Q: A tyrosine on a strand, beside a helical surface, marks this site on YafQ, an mRNA interferase toxin from Escherichia coli.

The target sequence is: MIQRDIEYSGQFSKDVKLAQKRHKDMNKLKYLMTLLINNTLPLPAVYKDHPLQSSWKGYRDAHVEPDWILIYKLTDKLLRFERTGTHAALFG

The starting nanobody is: EVQLVESGGGLVQPGGSLRLSCAASGFTVDDYSFGWFRQAPGQEREFVALILWLTDYTDYSDSAKGRFTISRDNAKNTVYLQMNSLKPEDTGVYFCAAAPPGRVGNRPEDFDYWGQGTQVTVSS

How do they meet?

A: That tyrosine, target Tyr8, hydrogen-bonds with binder Trp53 and Gly102. The binder's CDR2 loop, including Trp53, Leu54, Thr55 and Tyr57, covers the helices, while CDR3 meets the strand. All structures and outcomes here are computed from models of the interface, not measured. Each step edits the template, the best design so far.

Q: What does Gly102→Trp do?

A: The glycine pairs its backbone with target Tyr8. Predicted affinity is about unchanged, so the template stays. Tryptophan loses that bond and only grazes target Tyr8, Ser9 and Gly10, apparently gaining little from its bulk.

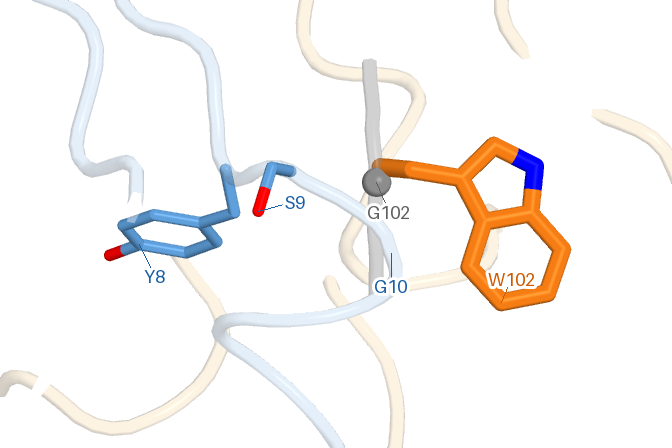
Gly102→Trp beside target Tyr8, Ser9 and Gly10, with the old side chain gray, the new orange and the target blue. The close-ups each come from a single predicted structure, whose polar contacts are dashed; the text counts only contacts that most of the models share.

Q: And Trp53→Leu + Thr55→Gln?

A: Trp53 lies against target Tyr8, Phe12, Ser13 and Val16, and Thr55 against Met33. The pair is predicted to bind worse and is dropped. The binder shifts, and Leu53 reaches only Tyr8, although Gln55 hydrogen-bonds to target Lys30. Losing the broad ring may be the cost, but neither edit is isolated.

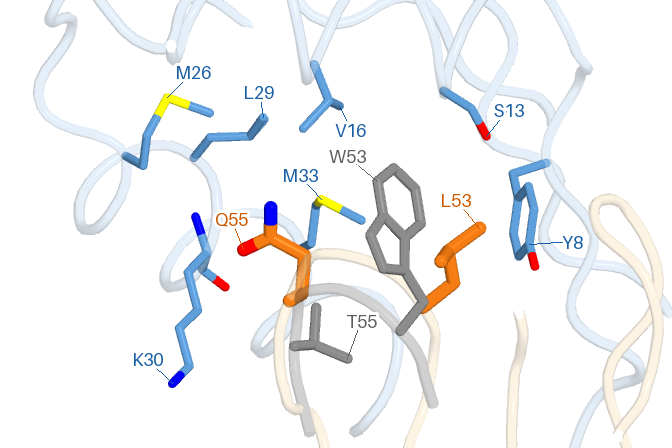
Trp53→Leu + Thr55→Gln near target Tyr8, Val16, Lys30 and Met33.

Q: What about Val104→Ile + Asn106→Tyr?

A: In CDR3, Val104 grazes target Ile6 and Asn106 has no lasting contact. Predicted affinity rises sharply, and both edits enter the template. Ile104 rests on Ile6 and pairs backbones with it, while Tyr106 meets target Ile2. Together they probably fasten the loop along the target's N-terminal stretch, despite Trp53 losing its hydrogen bond.

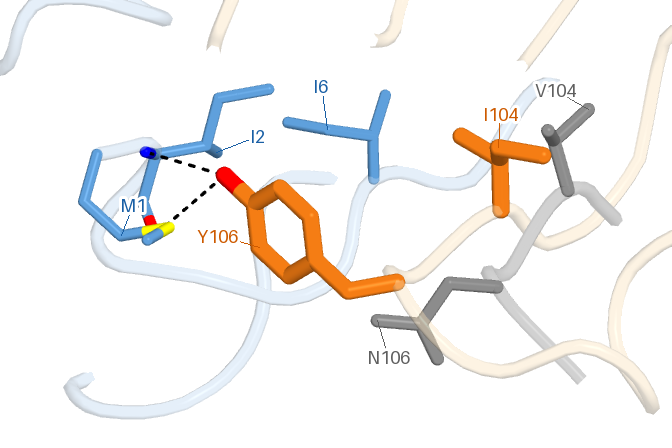
Val104→Ile + Asn106→Tyr with target Met1, Ile2 and Ile6.

Q: How does Thr55→Tyr + Asp59→Ile fare?

A: These CDR2 residues touch target Met33 and Ile2, respectively. The pair is predicted to destabilize the complex and is discarded. In a shifted pose, Tyr55 meets target Gln20 and Met26, Ile59 has no steady partner, and Trp53 leaves target Phe12. The tyrosine may be too bulky, though either edit could be responsible.

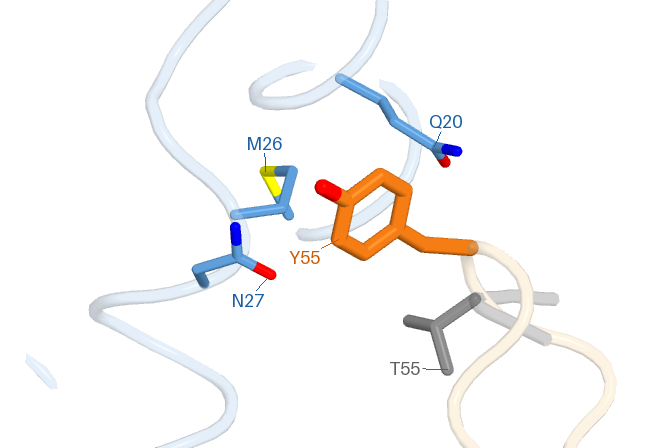
Tyr55 near target Gln20, Met26 and Asn27, with the old binder overlaid on the new pose to show Thr55→Tyr.

Q: What happens with Glu109→Arg?

A: This CDR3 glutamate has no regular target partner. Predicted affinity holds level, and the template stays. Arginine finds no partner either. Elsewhere, Ile104 gains contacts while Gly102 loses its bond to target Tyr8, changes that may cancel.

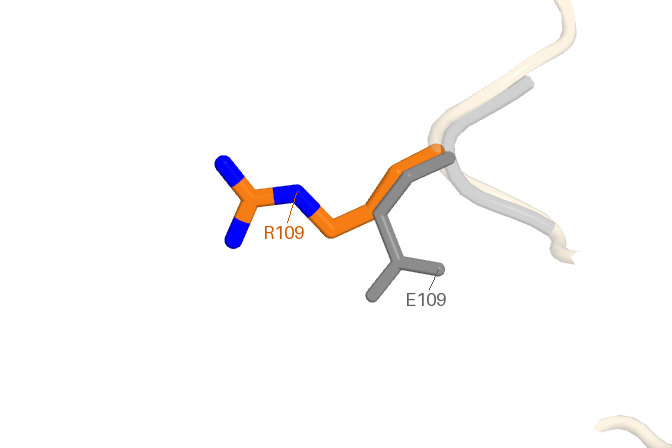
Glu109→Arg, with no target residue close enough to draw.

Q: And Ile104→Met?

A: The isoleucine rests on target Ile6 and bonds to its backbone. Predicted affinity increases slightly, so methionine is kept. The backbone bond survives without the packing, and binder Arg103 gains a salt bridge to target Asp5, which may account for the edge.

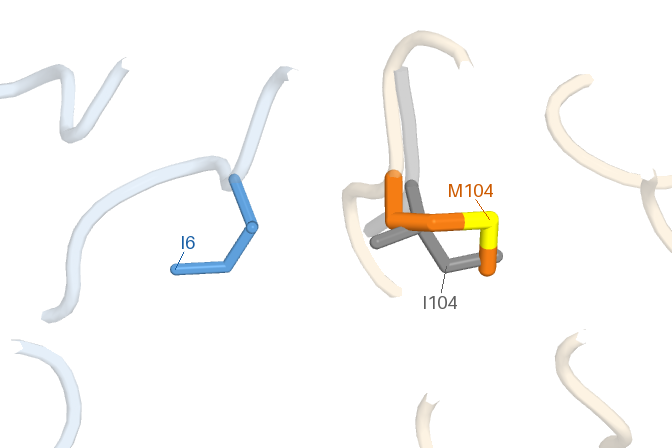
Ile104→Met beside target Ile6.

Q: What does Glu109→Arg do on this template?

A: The glutamate still lacks a target contact. Predicted affinity falls slightly, and the edit is left out. Arginine also stays off the target, so contacts do not explain the dip.

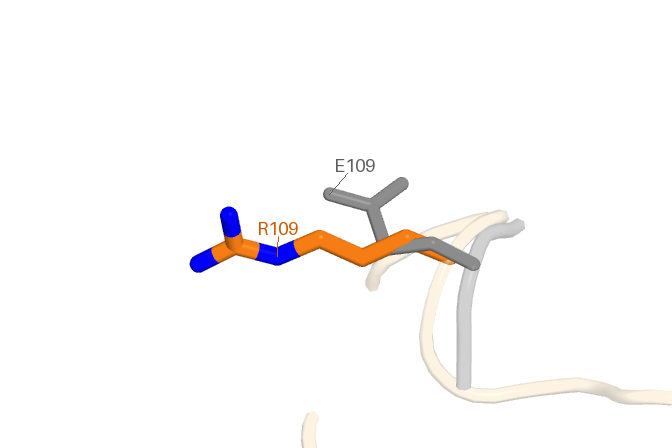
Glu109→Arg, with no target residue in drawing range.

Q: What about Pro100→Arg?

A: This CDR3 proline makes no lasting contact. The design is predicted to bind about as well, and proline stays. Arginine finds nothing to pair with, though binder Tyr57 picks up target Thr34.

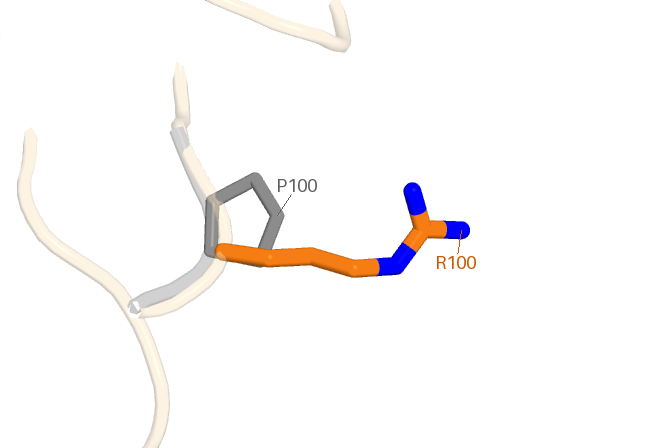
Pro100→Arg, with no target residue near enough to show.

Q: And Pro108→Val?

A: This proline also sits off the target. Predicted affinity falls steeply, so the edit is rejected. Valine makes no steady contact, but Gly102 loses its bond to target Tyr8, and Arg103 its salt bridge to target Asp5 and packing against Glu7. Proline restricts the backbone and may hold CDR3 in shape.

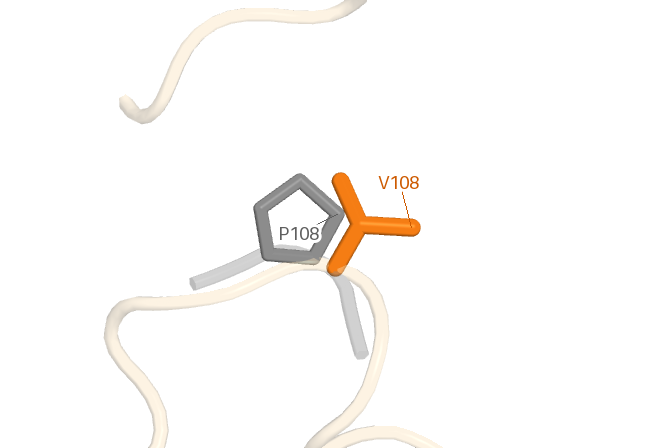
Pro108→Val, with no target residue in view.

Q: How about Asp110→Ser?

A: The aspartate, also in CDR3, has no steady partner on the target. Serine is predicted to stabilize the complex slightly and joins the template. It makes no contact itself, while binder Asp59 gains one with target Ile2, so the effect is presumably indirect.

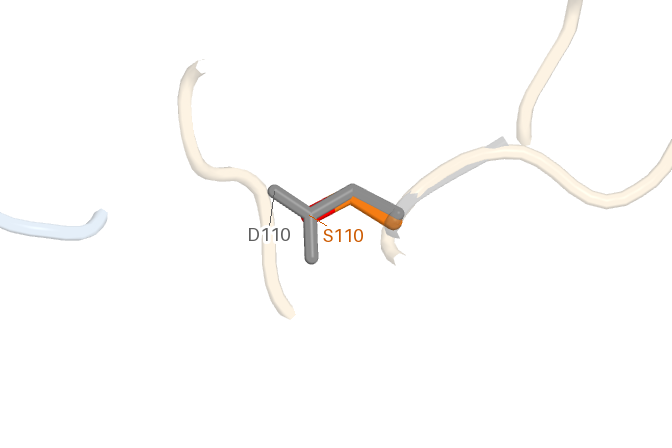
Asp110→Ser, with no target residue close enough to appear.

Q: What comes of Met104→Ile?

A: Methionine pairs backbones with target Ile6. Restoring isoleucine increases predicted affinity, and it is carried forward. The bond persists, and binder Thr55 gains target Lys30. Since the opposite swap helps slightly before Ser110 arrives, the preference may depend on context; the contacts do not settle it.

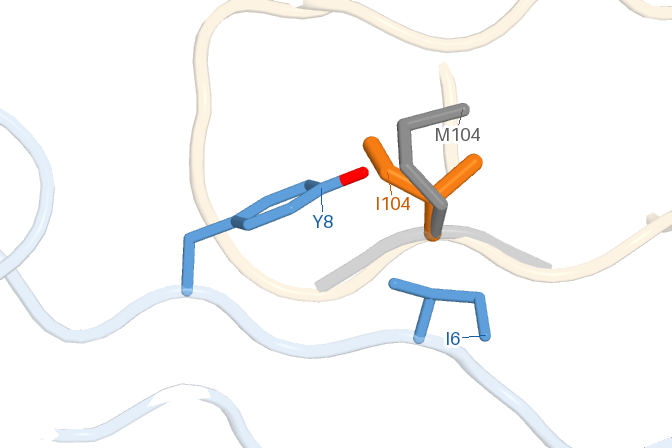
Met104→Ile beside target Ile6 and Tyr8.

Q: And Pro101→Met?

A: The proline leans on target Tyr8. Predicted affinity decreases, so the template stands. Methionine touches target Tyr8 and Ser13 and takes over the backbone bond to Tyr8 from Gly102. A looser loop may cost more than the added contacts return.

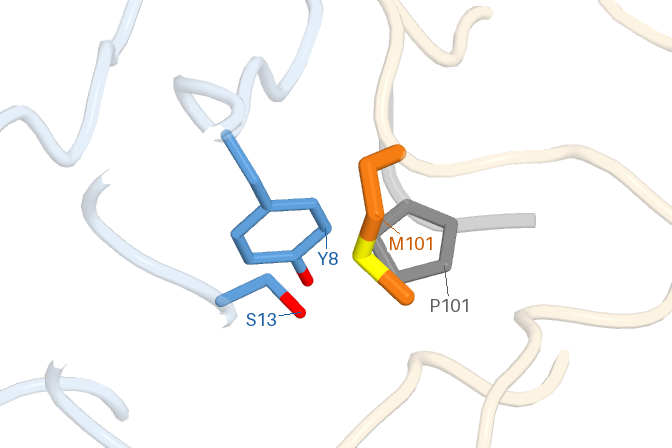
Pro101→Met with target Tyr8 and Ser13.

Q: What does Tyr106→Leu do?

A: In this template the tyrosine touches target Gln3. The leucine design is predicted to bind better and becomes the template. Leu106 nestles against target Met1 and Ile2, whose nonpolar side chains probably suit a compact aliphatic partner. Binder Arg103 also gains target Leu78.

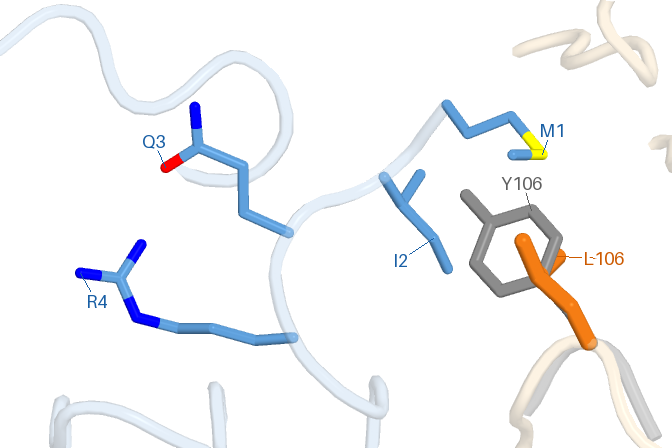
Tyr106→Leu beside target Met1, Ile2, Gln3 and Arg4.

Q: What about Asp59→Ile alone?

A: The aspartate now touches target Met1 and Ile2 and hydrogen-bonds to their backbone. Predicted affinity barely moves, and aspartate stays. Isoleucine merely brushes target Gln3. The lost bonds may be worth little because water competes for them.

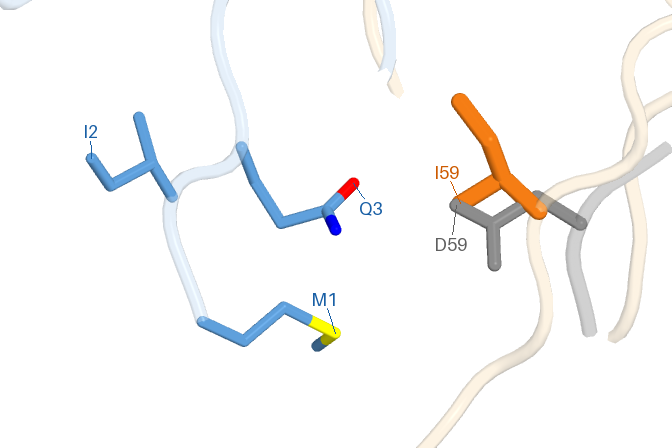
Asp59→Ile near target Met1, Ile2 and Gln3.

Q: And Arg103→Tyr?

A: The arginine lies across target Asp5, Glu7 and Leu78, forming a salt bridge with Asp5. Predicted affinity is much the same, leaving the template unchanged. Tyrosine touches and hydrogen-bonds to Asp5, perhaps compensating, although binder Arg107 also loses its bridge to that residue.

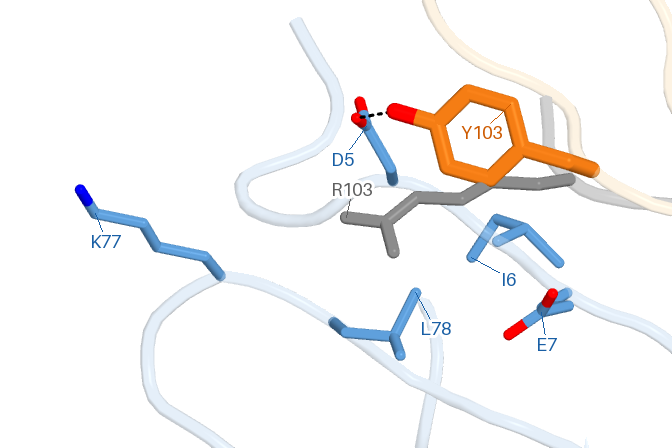
Arg103→Tyr with target Asp5, Glu7 and Leu78.

Q: How does Arg103→Leu compare?

A: It replaces the same arginine on target Asp5, Glu7 and Leu78. Predicted stability is again similar, and arginine stays. Leucine touches only Glu7 and cannot form a salt bridge, suggesting that charge here is dispensable.

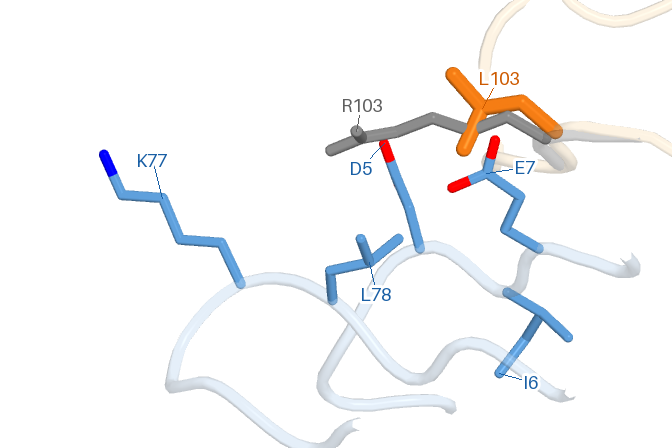
Arg103→Leu with target Asp5, Glu7 and Leu78.

Q: Which design comes out best?

A: The one carrying Val104→Ile + Asn106→Leu + Asp110→Ser. It is predicted to bind far better than the start, with a confidently modelled interface.

Its sequence is: EVQLVESGGGLVQPGGSLRLSCAASGFTVDDYSFGWFRQAPGQEREFVALILWLTDYTDYSDSAKGRFTISRDNAKNTVYLQMNSLKPEDTGVYFCAAAPPGRIGLRPESFDYWGQGTQVTVSS

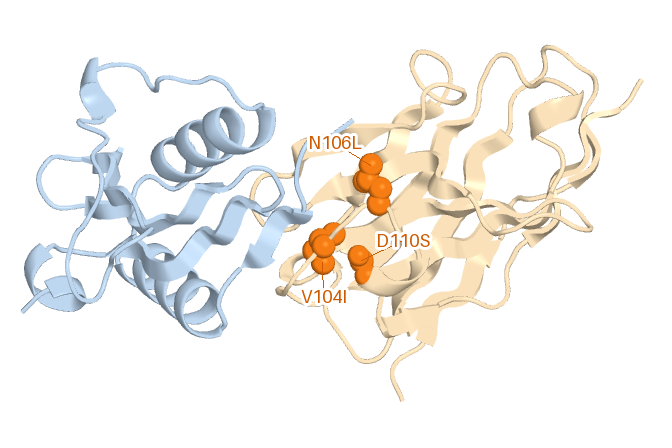
The whole complex, target pale blue and binder pale orange, with binder Ile104, Leu106 and Ser110 as orange spheres.

Q: So what does this target want from a binder?

A: The predictions favor broad, mostly nonpolar cover over the helices: an aromatic Trp53 spanning target Tyr8 to Val16, Leu54 and a small Thr55 by target Lys30 and Met33, and Tyr57 by target Ile37 and Asn38. Along the strand, they favor a hydrophobic residue at binder position 104 that pairs backbones with target Ile6, then leucine at 106 against target Met1 and Ile2.

Binder positions 59, 100, 102 and 103 tolerate the replacements tried, and serine at 110 helps slightly. The predictions argue against shrinking Trp53 while enlarging Thr55, against the bulky Tyr55 and Ile59 combination, and against replacing Pro101 or Pro108. Those prolines probably shape the loop, even though Pro108 has no steady contact with the target.